# Shaping a nanobody against a KTSC domain

The target is a small KTSC domain-containing protein. The site is a stretch of helices and loops where hydrophobic side chains lie among arginines and a histidine. Everything said here about structure and binding comes from computed predictions, not measurements.

Target sequence: MERTAVRSSHVRSVGYAGGILEVEFHNGSVYQYRGVPVHVYTRLVSAPSKGTYLDRAVKGIYAYSRVR

Starting nanobody: QVQLQESGGGLVQAGGSLRLSCAASGSTSSIDVTGWYRQAPGKEREFVAGILNTGILEYADSVKGRFTISRDNAKNTVYLQMNSLKPEDTAVYYCAVYVLDDDDDDDDGGDVYIYWGQGTQVTVSS

Predicted complex (target, then binder):
Amino acid sequence: MERTAVRSSHVRSVGYAGGILEVEFHNGSVYQYRGVPVHVYTRLVSAPSKGTYLDRAVKGIYAYSRVR
Amino acid sequence: QVQLQESGGGLVQAGGSLRLSCAASGSTSSIDVTGWYRQAPGKEREFVAGILNTGILEYADSVKGRFTISRDNAKNTVYLQMNSLKPEDTAVYYCAVYVLDDDDDDDDGGDVYIYWGQGTQVTVSS
């Protein structure tokens, strides 16, 4: 999946395709969140704190897998 | 704080229709997105439909063309019209809202919160 670099102390890049949100963190880990609507991706990209947005609006809501 | 009350669930035969309601109360002016989610026993929760404060609508592929989300701002209520129901639509349906609260603890530069309803059962028999 192609990802776009973002400005964040925790998140290196984010990508979205076909309802899957992929997040790369600066520590090298990569997570895929499934069944994510487009508006969640859009709000994450524009969020002032992408780490806080993930913790509050993505984690615990959508199933996920660590892929790296 | 926002409180959500779902209603409109029940038992219906395949091919039938139901309309779910999600009435919001409390600090509703900061609601950014209202969405419907569902969870069947033994399955992961899945997004069904959402309506943004801008009026943009979003649907899961599995319900496109059968379900319609709409909003009545005067009543602070969001509806999910479910047509052509199938047994695989059987689940507990949850209403959720994303709230942007710029007046809270501003260390994060714009907080987001999610509030959930208690859920309403939809059962579609074949």
């Amino acid at each position: 999946m192609e990802r776009t670099a973002v400005r964040s102390s925790h998140v290196r890049s984010v990508g979205y395709a076909g309802g899957i949100l992929e997040v790369e963190f600066h520590n090298g880990s990569v997570y895929q969140y499934r069944g994510v609507p487009v508006h969640v991706y859009t709000r994450l990209v524009s969020a002032p704190s992408k780490g806080t947005y993930l913790d509050r609006a993505v984690k615990g809501i959508y199933a996920y897998s660590r892929v790296r | 704080q926002v409180q959500l009350q779902e209603s409109g669930g029940g038992l219906v035969q395949a091919g039938g229709s139901l309309r779910l309601s999600c009435a919001a109360s409390g600090s509703t002016s900061s609601i950014d997105v209202t969405g419907w989610y569902r969870q069947a026993p033994g399955k992961e929760r899945e997004f069904v439909a959402g309506i943004l404060n801008t009026g943009i609508l979003e649907y899961a592929d599995s319900v496109k063309g059968r379900f319609t989300i709409s909003r009545d701002n005067a009543k602070n209520t969001v509806y999910l019209q479910m047509n052509s129901l199938k047994p695989e639509d059987t689940a507990v349906y949850y209403c959720a809202v994303y709230v942007l609260d710029d007046d809270d603890d501003d260390d994060d530069g714009g907080d987001v919160y999610i509030y959930w309803g208690q859920g309403t059962q939809v059962t579609v028999s074949s």

Residues are numbered sequentially along each chain, not by an antibody scheme. Each round mutates the incumbent, the best nanobody so far.

## CDR2 and its partners in CDR3

Q: The binder's Glu58 lies against target Pro37 and Val38, hydrogen bonding to the backbone of Val38 and His39 and to the histidine itself. Binder Tyr113 rests on target Arg56. Do phenylalanine in place of Glu58 and glutamine in place of Tyr113 make a stronger partner?

A: No, a far weaker one is predicted, with no reliable docking. Phenylalanine cannot make those hydrogen bonds, but either mutation could be responsible.

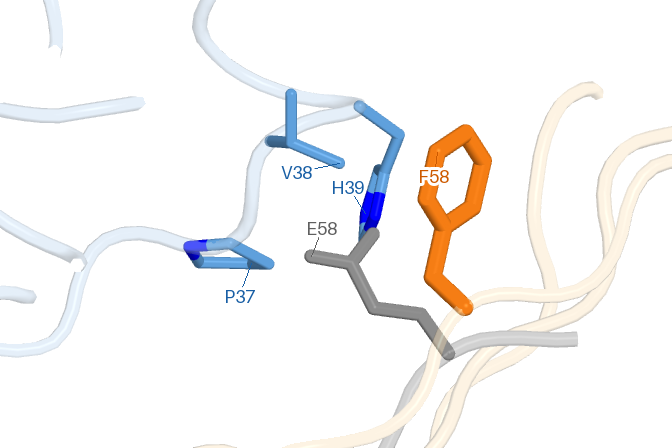
Phenylalanine in place of Glu58 near target Pro37, Val38 and His39, with the old side chain gray, the new one orange and the target blue. Dashes in these pictures mark polar contacts in a single prediction; some don't hold up in repeat predictions, and the text doesn't count them.

Q: Does methionine in place of Glu58, alone, leave binding unchanged?

A: No, predicted binding falls sharply and the complex becomes uncertain. Methionine offers similar reach without a carboxylate, so the hydrogen bonds to the target probably matter.

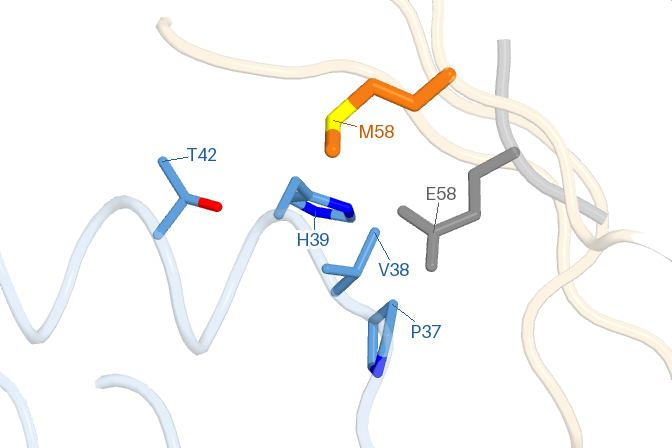
Methionine in place of Glu58, with target Pro37, Val38, His39 and Thr42.

Q: Binder Ile114 touches target Ile61. Does leucine in place of Ile114, together with isoleucine in place of Glu58, improve recognition?

A: No, modelled recognition is much worse, and no convincing arrangement emerges. Losing the glutamate again could explain this, so we learn little about the leucine.

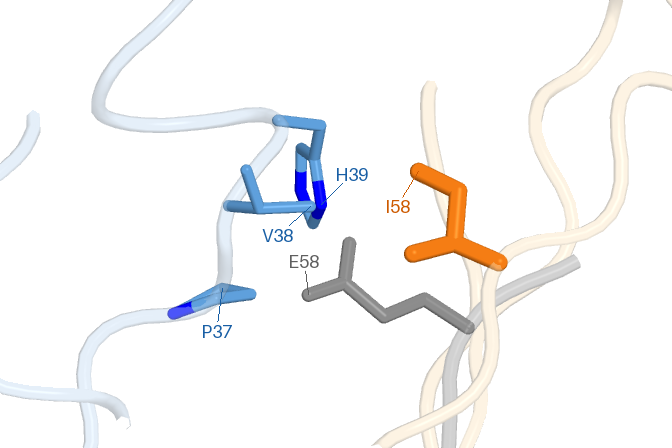
Isoleucine in place of Glu58, with target Pro37, Val38 and His39.

Q: Binder Leu52 leans on target His39. Would valine in place of Leu52 bind any differently?

A: Essentially no differently, by prediction. Valine still reaches His39, suggesting that leucine's extra length adds little. The starting design remains the incumbent.

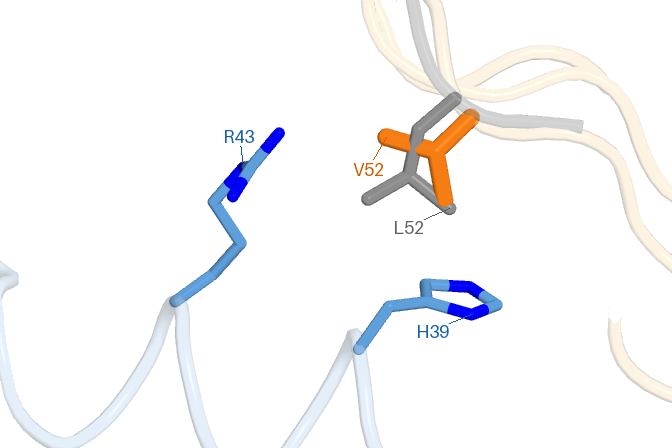
Valine in place of Leu52, with target His39 and Arg43.

Q: At those same contacts with target His39 and Ile61, would aspartate in place of Leu52 plus valine in place of Ile114 be a gain or a loss?

A: A predicted gain, and both mutations enter the incumbent. Asp52 forms a salt bridge with target Arg43, while Val114 touches target Ala57 as well as Ile61. Binder Tyr98 loses a hydrogen bond to the Ala57 backbone. Charge pairing or closer packing may help, but we cannot divide the credit.

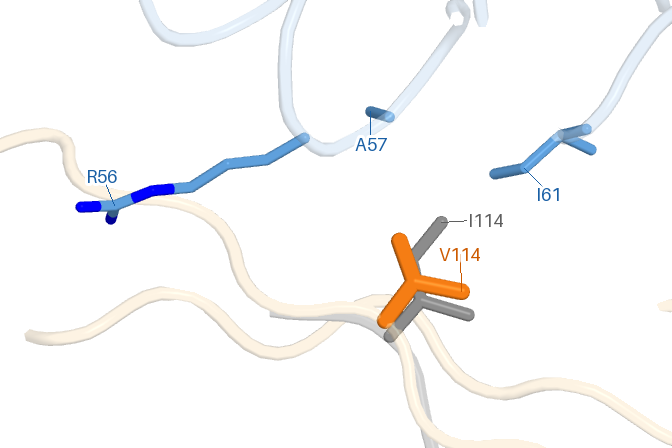
Valine in place of Ile114, with target Arg56, Ala57 and Ile61.

## CDR3 and CDR1 along the target's helices

Q: Binder Tyr98 sits against target Val40 and Ala57 and hydrogen bonds to target Tyr62. How should we rate glutamate in place of Tyr98?

A: Very harmful, most likely: the prediction finds no settled binding position. Trading a ring for a charge probably suits these hydrophobic neighbours poorly.

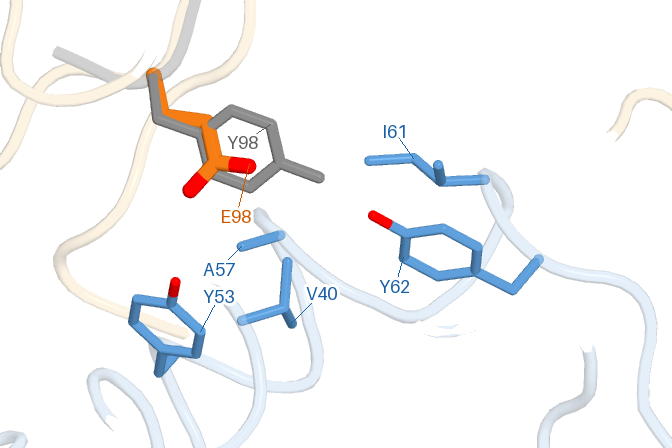
Glutamate in place of Tyr98, overlaid on the incumbent's pose, with target Val40, Tyr53, Ala57, Ile61 and Tyr62.

Q: Binder Asp111 lies against target Arg56 in a salt bridge. Does glutamate in place of Asp111 make a stronger partner?

A: No, an equivalent one is expected. Both packing and salt bridge survive, perhaps because the flexible arginine accommodates either length. The incumbent keeps aspartate.

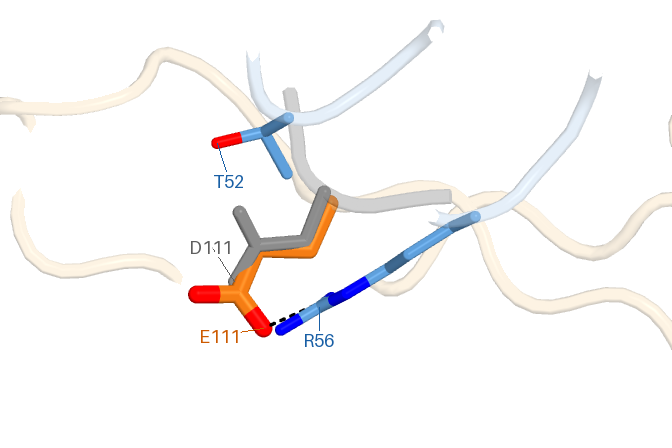
Glutamate in place of Asp111, with target Thr52 and Arg56.

Q: Binder Asp32 forms a salt bridge with target Arg43. Does leucine in place of Asp32 leave binding unchanged?

A: No, computed binding drops steeply, and the nanobody cannot be placed with confidence. Leucine is similar in shape but uncharged, which suggests that Arg43 needs this acidic partner.

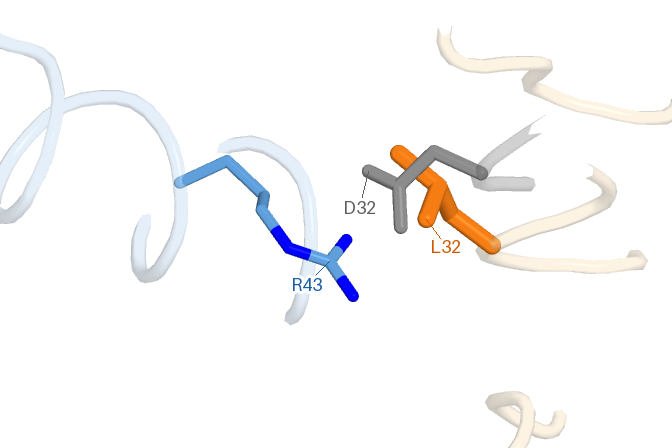
Leucine in place of Asp32, with target Arg43.

Q: Binder Asp52 also pairs with target Arg43, while Tyr98 meets target Val40, Ala57 and Tyr62. Do threonine in place of Asp52 and glycine in place of Tyr98 improve recognition?

A: No, predicted recognition worsens greatly, leaving no trustworthy complex. A charge and a ring disappear together, and either loss might contribute.

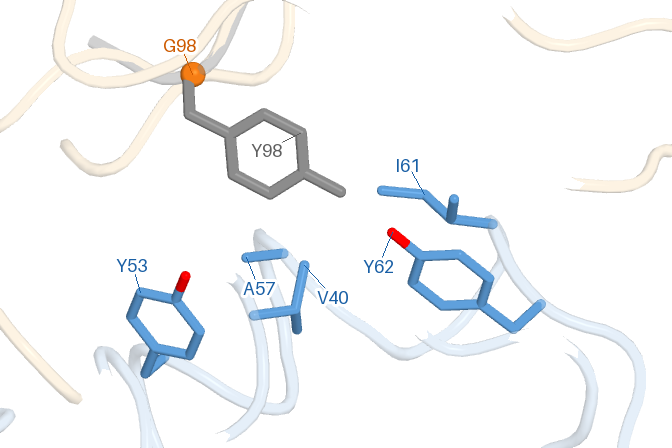
Glycine in place of Tyr98, overlaid on the incumbent's pose, with target Val40, Tyr53, Ala57, Ile61 and Tyr62.

## The edge of CDR2

Q: Binder Ile51 makes no steady contact with the target. Would asparagine in place of Ile51 bind any differently?

A: Yes, more weakly in the prediction. Asparagine makes no steady contact either, so the interface offers no explanation. Isoleucine may support the loop from within.

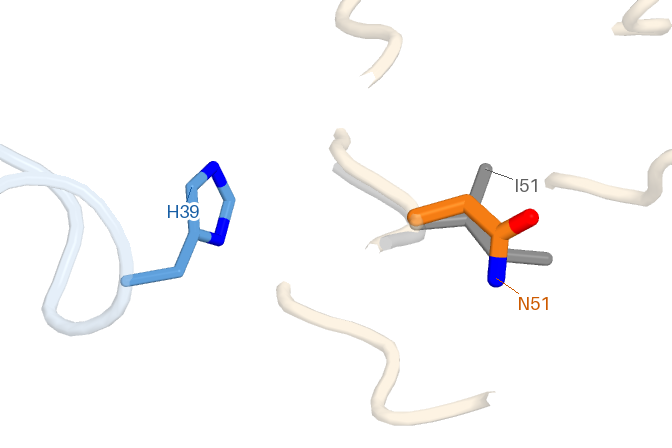
Asparagine in place of Ile51, with target His39.

## Around the target's Ala57 and His39

Q: Binder Val114 nestles against target Ala57 and Ile61. Would leucine in place of Val114 be a gain or a loss?

A: A predicted loss. Leucine keeps only Ile61, and binder Tyr98 loses touch with target Val40. The longer side chain may disturb the local fit.

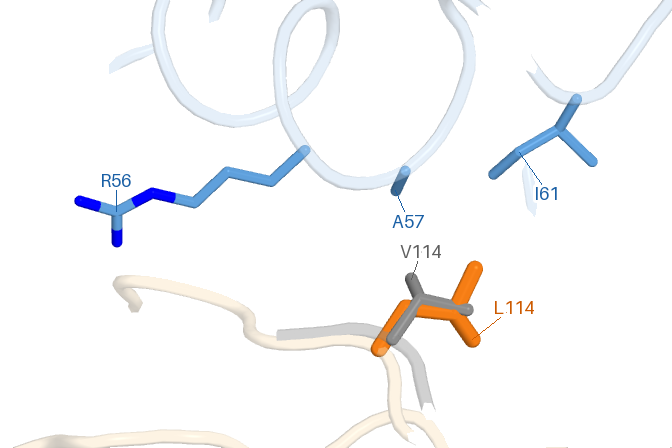
Leucine in place of Val114, with target Arg56, Ala57 and Ile61.

Q: Consider again Tyr98, which touches target Val40 and Ala57 and hydrogen bonds to Tyr62. How should we rate phenylalanine in place of Tyr98?

A: Beneficial, most likely, according to the prediction, and it joins the incumbent. Phe98 keeps only the Ala57 contact, so added contacts cannot explain the gain. Alongside the glutamate and glycine results, this suggests that the ring matters and the hydroxyl is dispensable.

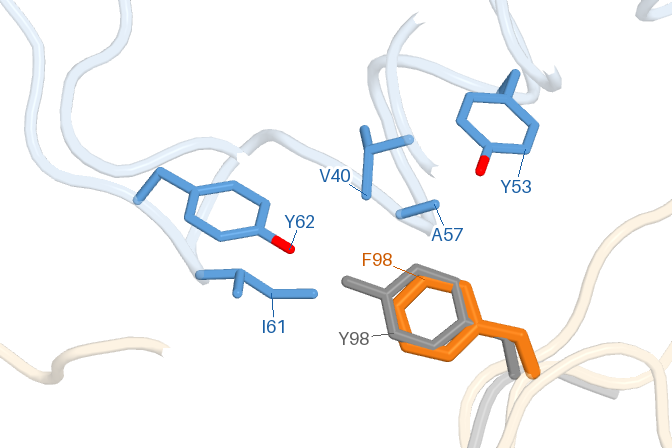
Phenylalanine in place of Tyr98, with target Val40, Tyr53, Ala57, Ile61 and Tyr62.

Q: Binder Val33 touches target His39. Does tyrosine in place of Val33 make a stronger partner?

A: Yes, a far stronger one is predicted, and it becomes the incumbent. Tyr33 covers target Pro37 as well as His39. Binder Asp32 gains a hydrogen bond to His39, and binder Arg45 gains one to the target's Gly60 backbone. Binder Asp52 gives up its salt bridge with Arg43 and rests on His39. The broad ring probably complements proline and histidine, helping the whole interface settle.

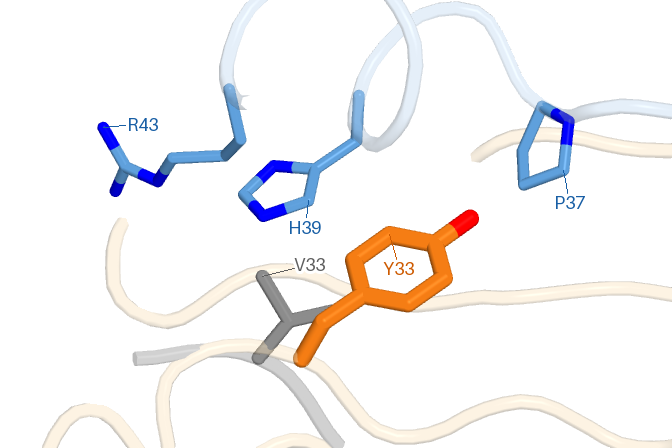
Tyrosine in place of Val33, with target Pro37, His39 and Arg43.

Q: Binder Val112 fits against target Tyr53, Arg56 and Ala57. Does tyrosine in place of Val112 leave binding unchanged?

A: No, modelled binding goes down a long way. Tyr112 keeps Tyr53 and reaches target Arg43, but leaves Arg56 and Ala57. Binder Tyr113 also loses a hydrogen bond to Arg56. The ring seems too bulky for the space valine fills.

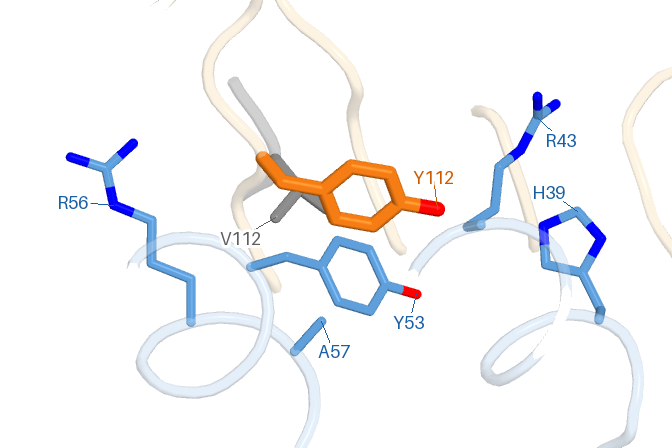
Tyrosine in place of Val112, with target His39, Arg43, Tyr53, Arg56 and Ala57.

## CDR3 near the target's Pro48

Q: Binder Gly109 only grazes target Pro48. Does arginine in place of Gly109 improve recognition?

A: No, predicted recognition is about the same, and the incumbent stands. Arginine also just brushes Pro48, probably too peripheral to matter. Binder Leu100 gains a contact with target Arg43, without evident benefit.

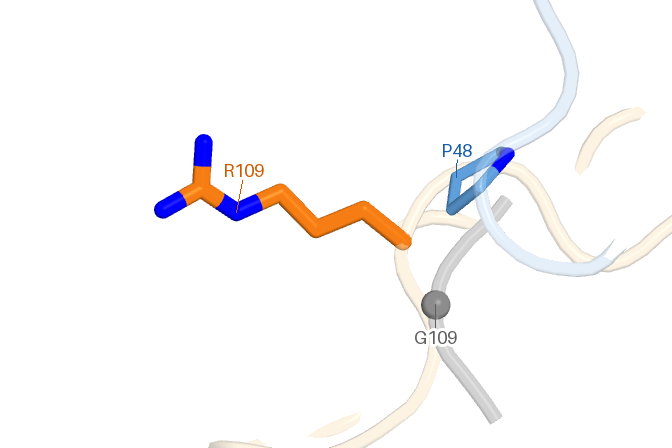
Arginine in place of Gly109, with target Pro48.

Q: Binder Gly110 likewise skims target Pro48. Would leucine in place of Gly110 bind any differently?

A: Essentially no differently in the model, so glycine stays. The contact remains faint, suggesting that leucine finds little surface to bury.

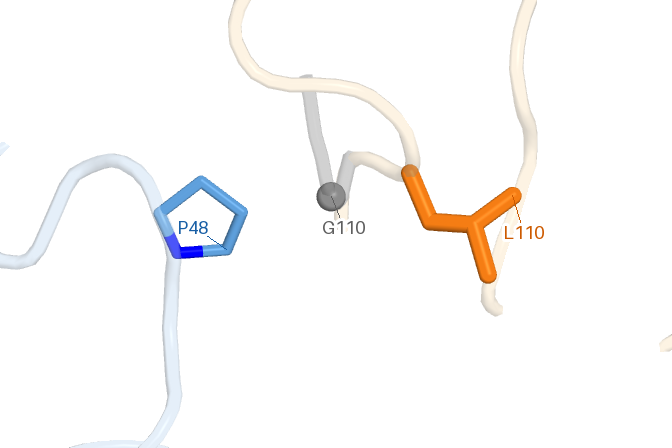
Leucine in place of Gly110, with target Pro48.

## The interface as a whole

The best design carries Tyr33, Asp52, Phe98 and Val114. It is predicted to bind far better than the starting nanobody, with a confidently modelled interface.

Final nanobody: QVQLQESGGGLVQAGGSLRLSCAASGSTSSIDYTGWYRQAPGKEREFVAGIDNTGILEYADSVKGRFTISRDNAKNTVYLQMNSLKPEDTAVYYCAVFVLDDDDDDDDGGDVYVYWGQGTQVTVSS

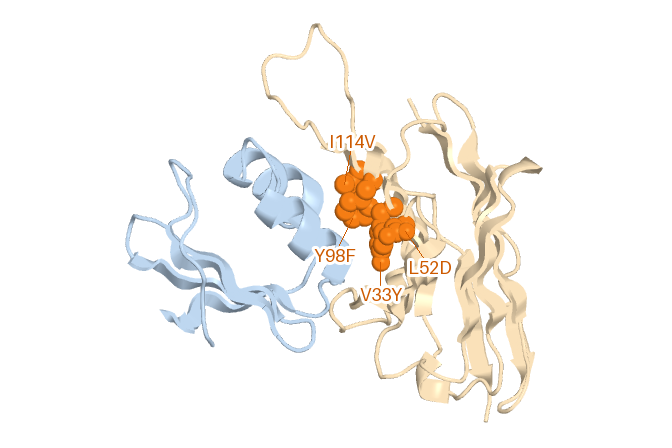
The final complex, with the target pale blue, the binder pale orange and the side chains that differ from the start as orange spheres.

What does this target want? The predictions favor two acidic anchors on the binder: Glu58, hydrogen bonding to the target backbone at Val38 and His39, and Asp32, facing target Arg43 and His39. At binder position 111, either aspartate or glutamate serves target Arg56. Asp52 is retained, though its own contribution is unresolved.

They also favor rings at binder positions 33 and 98: tyrosine over target Pro37 and His39, and phenylalanine against target Val40 and Ala57. Compact valines suit binder positions 112 and 114, beside Ala57. Framework residues Tyr37, Glu44, Arg45, Phe47 and Trp116 add contacts, but their preferences are untested.

The predictions argue against hydrophobic replacements for the binder's Asp32 or Glu58, removing the ring at 98, extra bulk at 112 or 114, and asparagine at 51. Enlarging the peripheral glycines at 109 and 110 brings no expected benefit.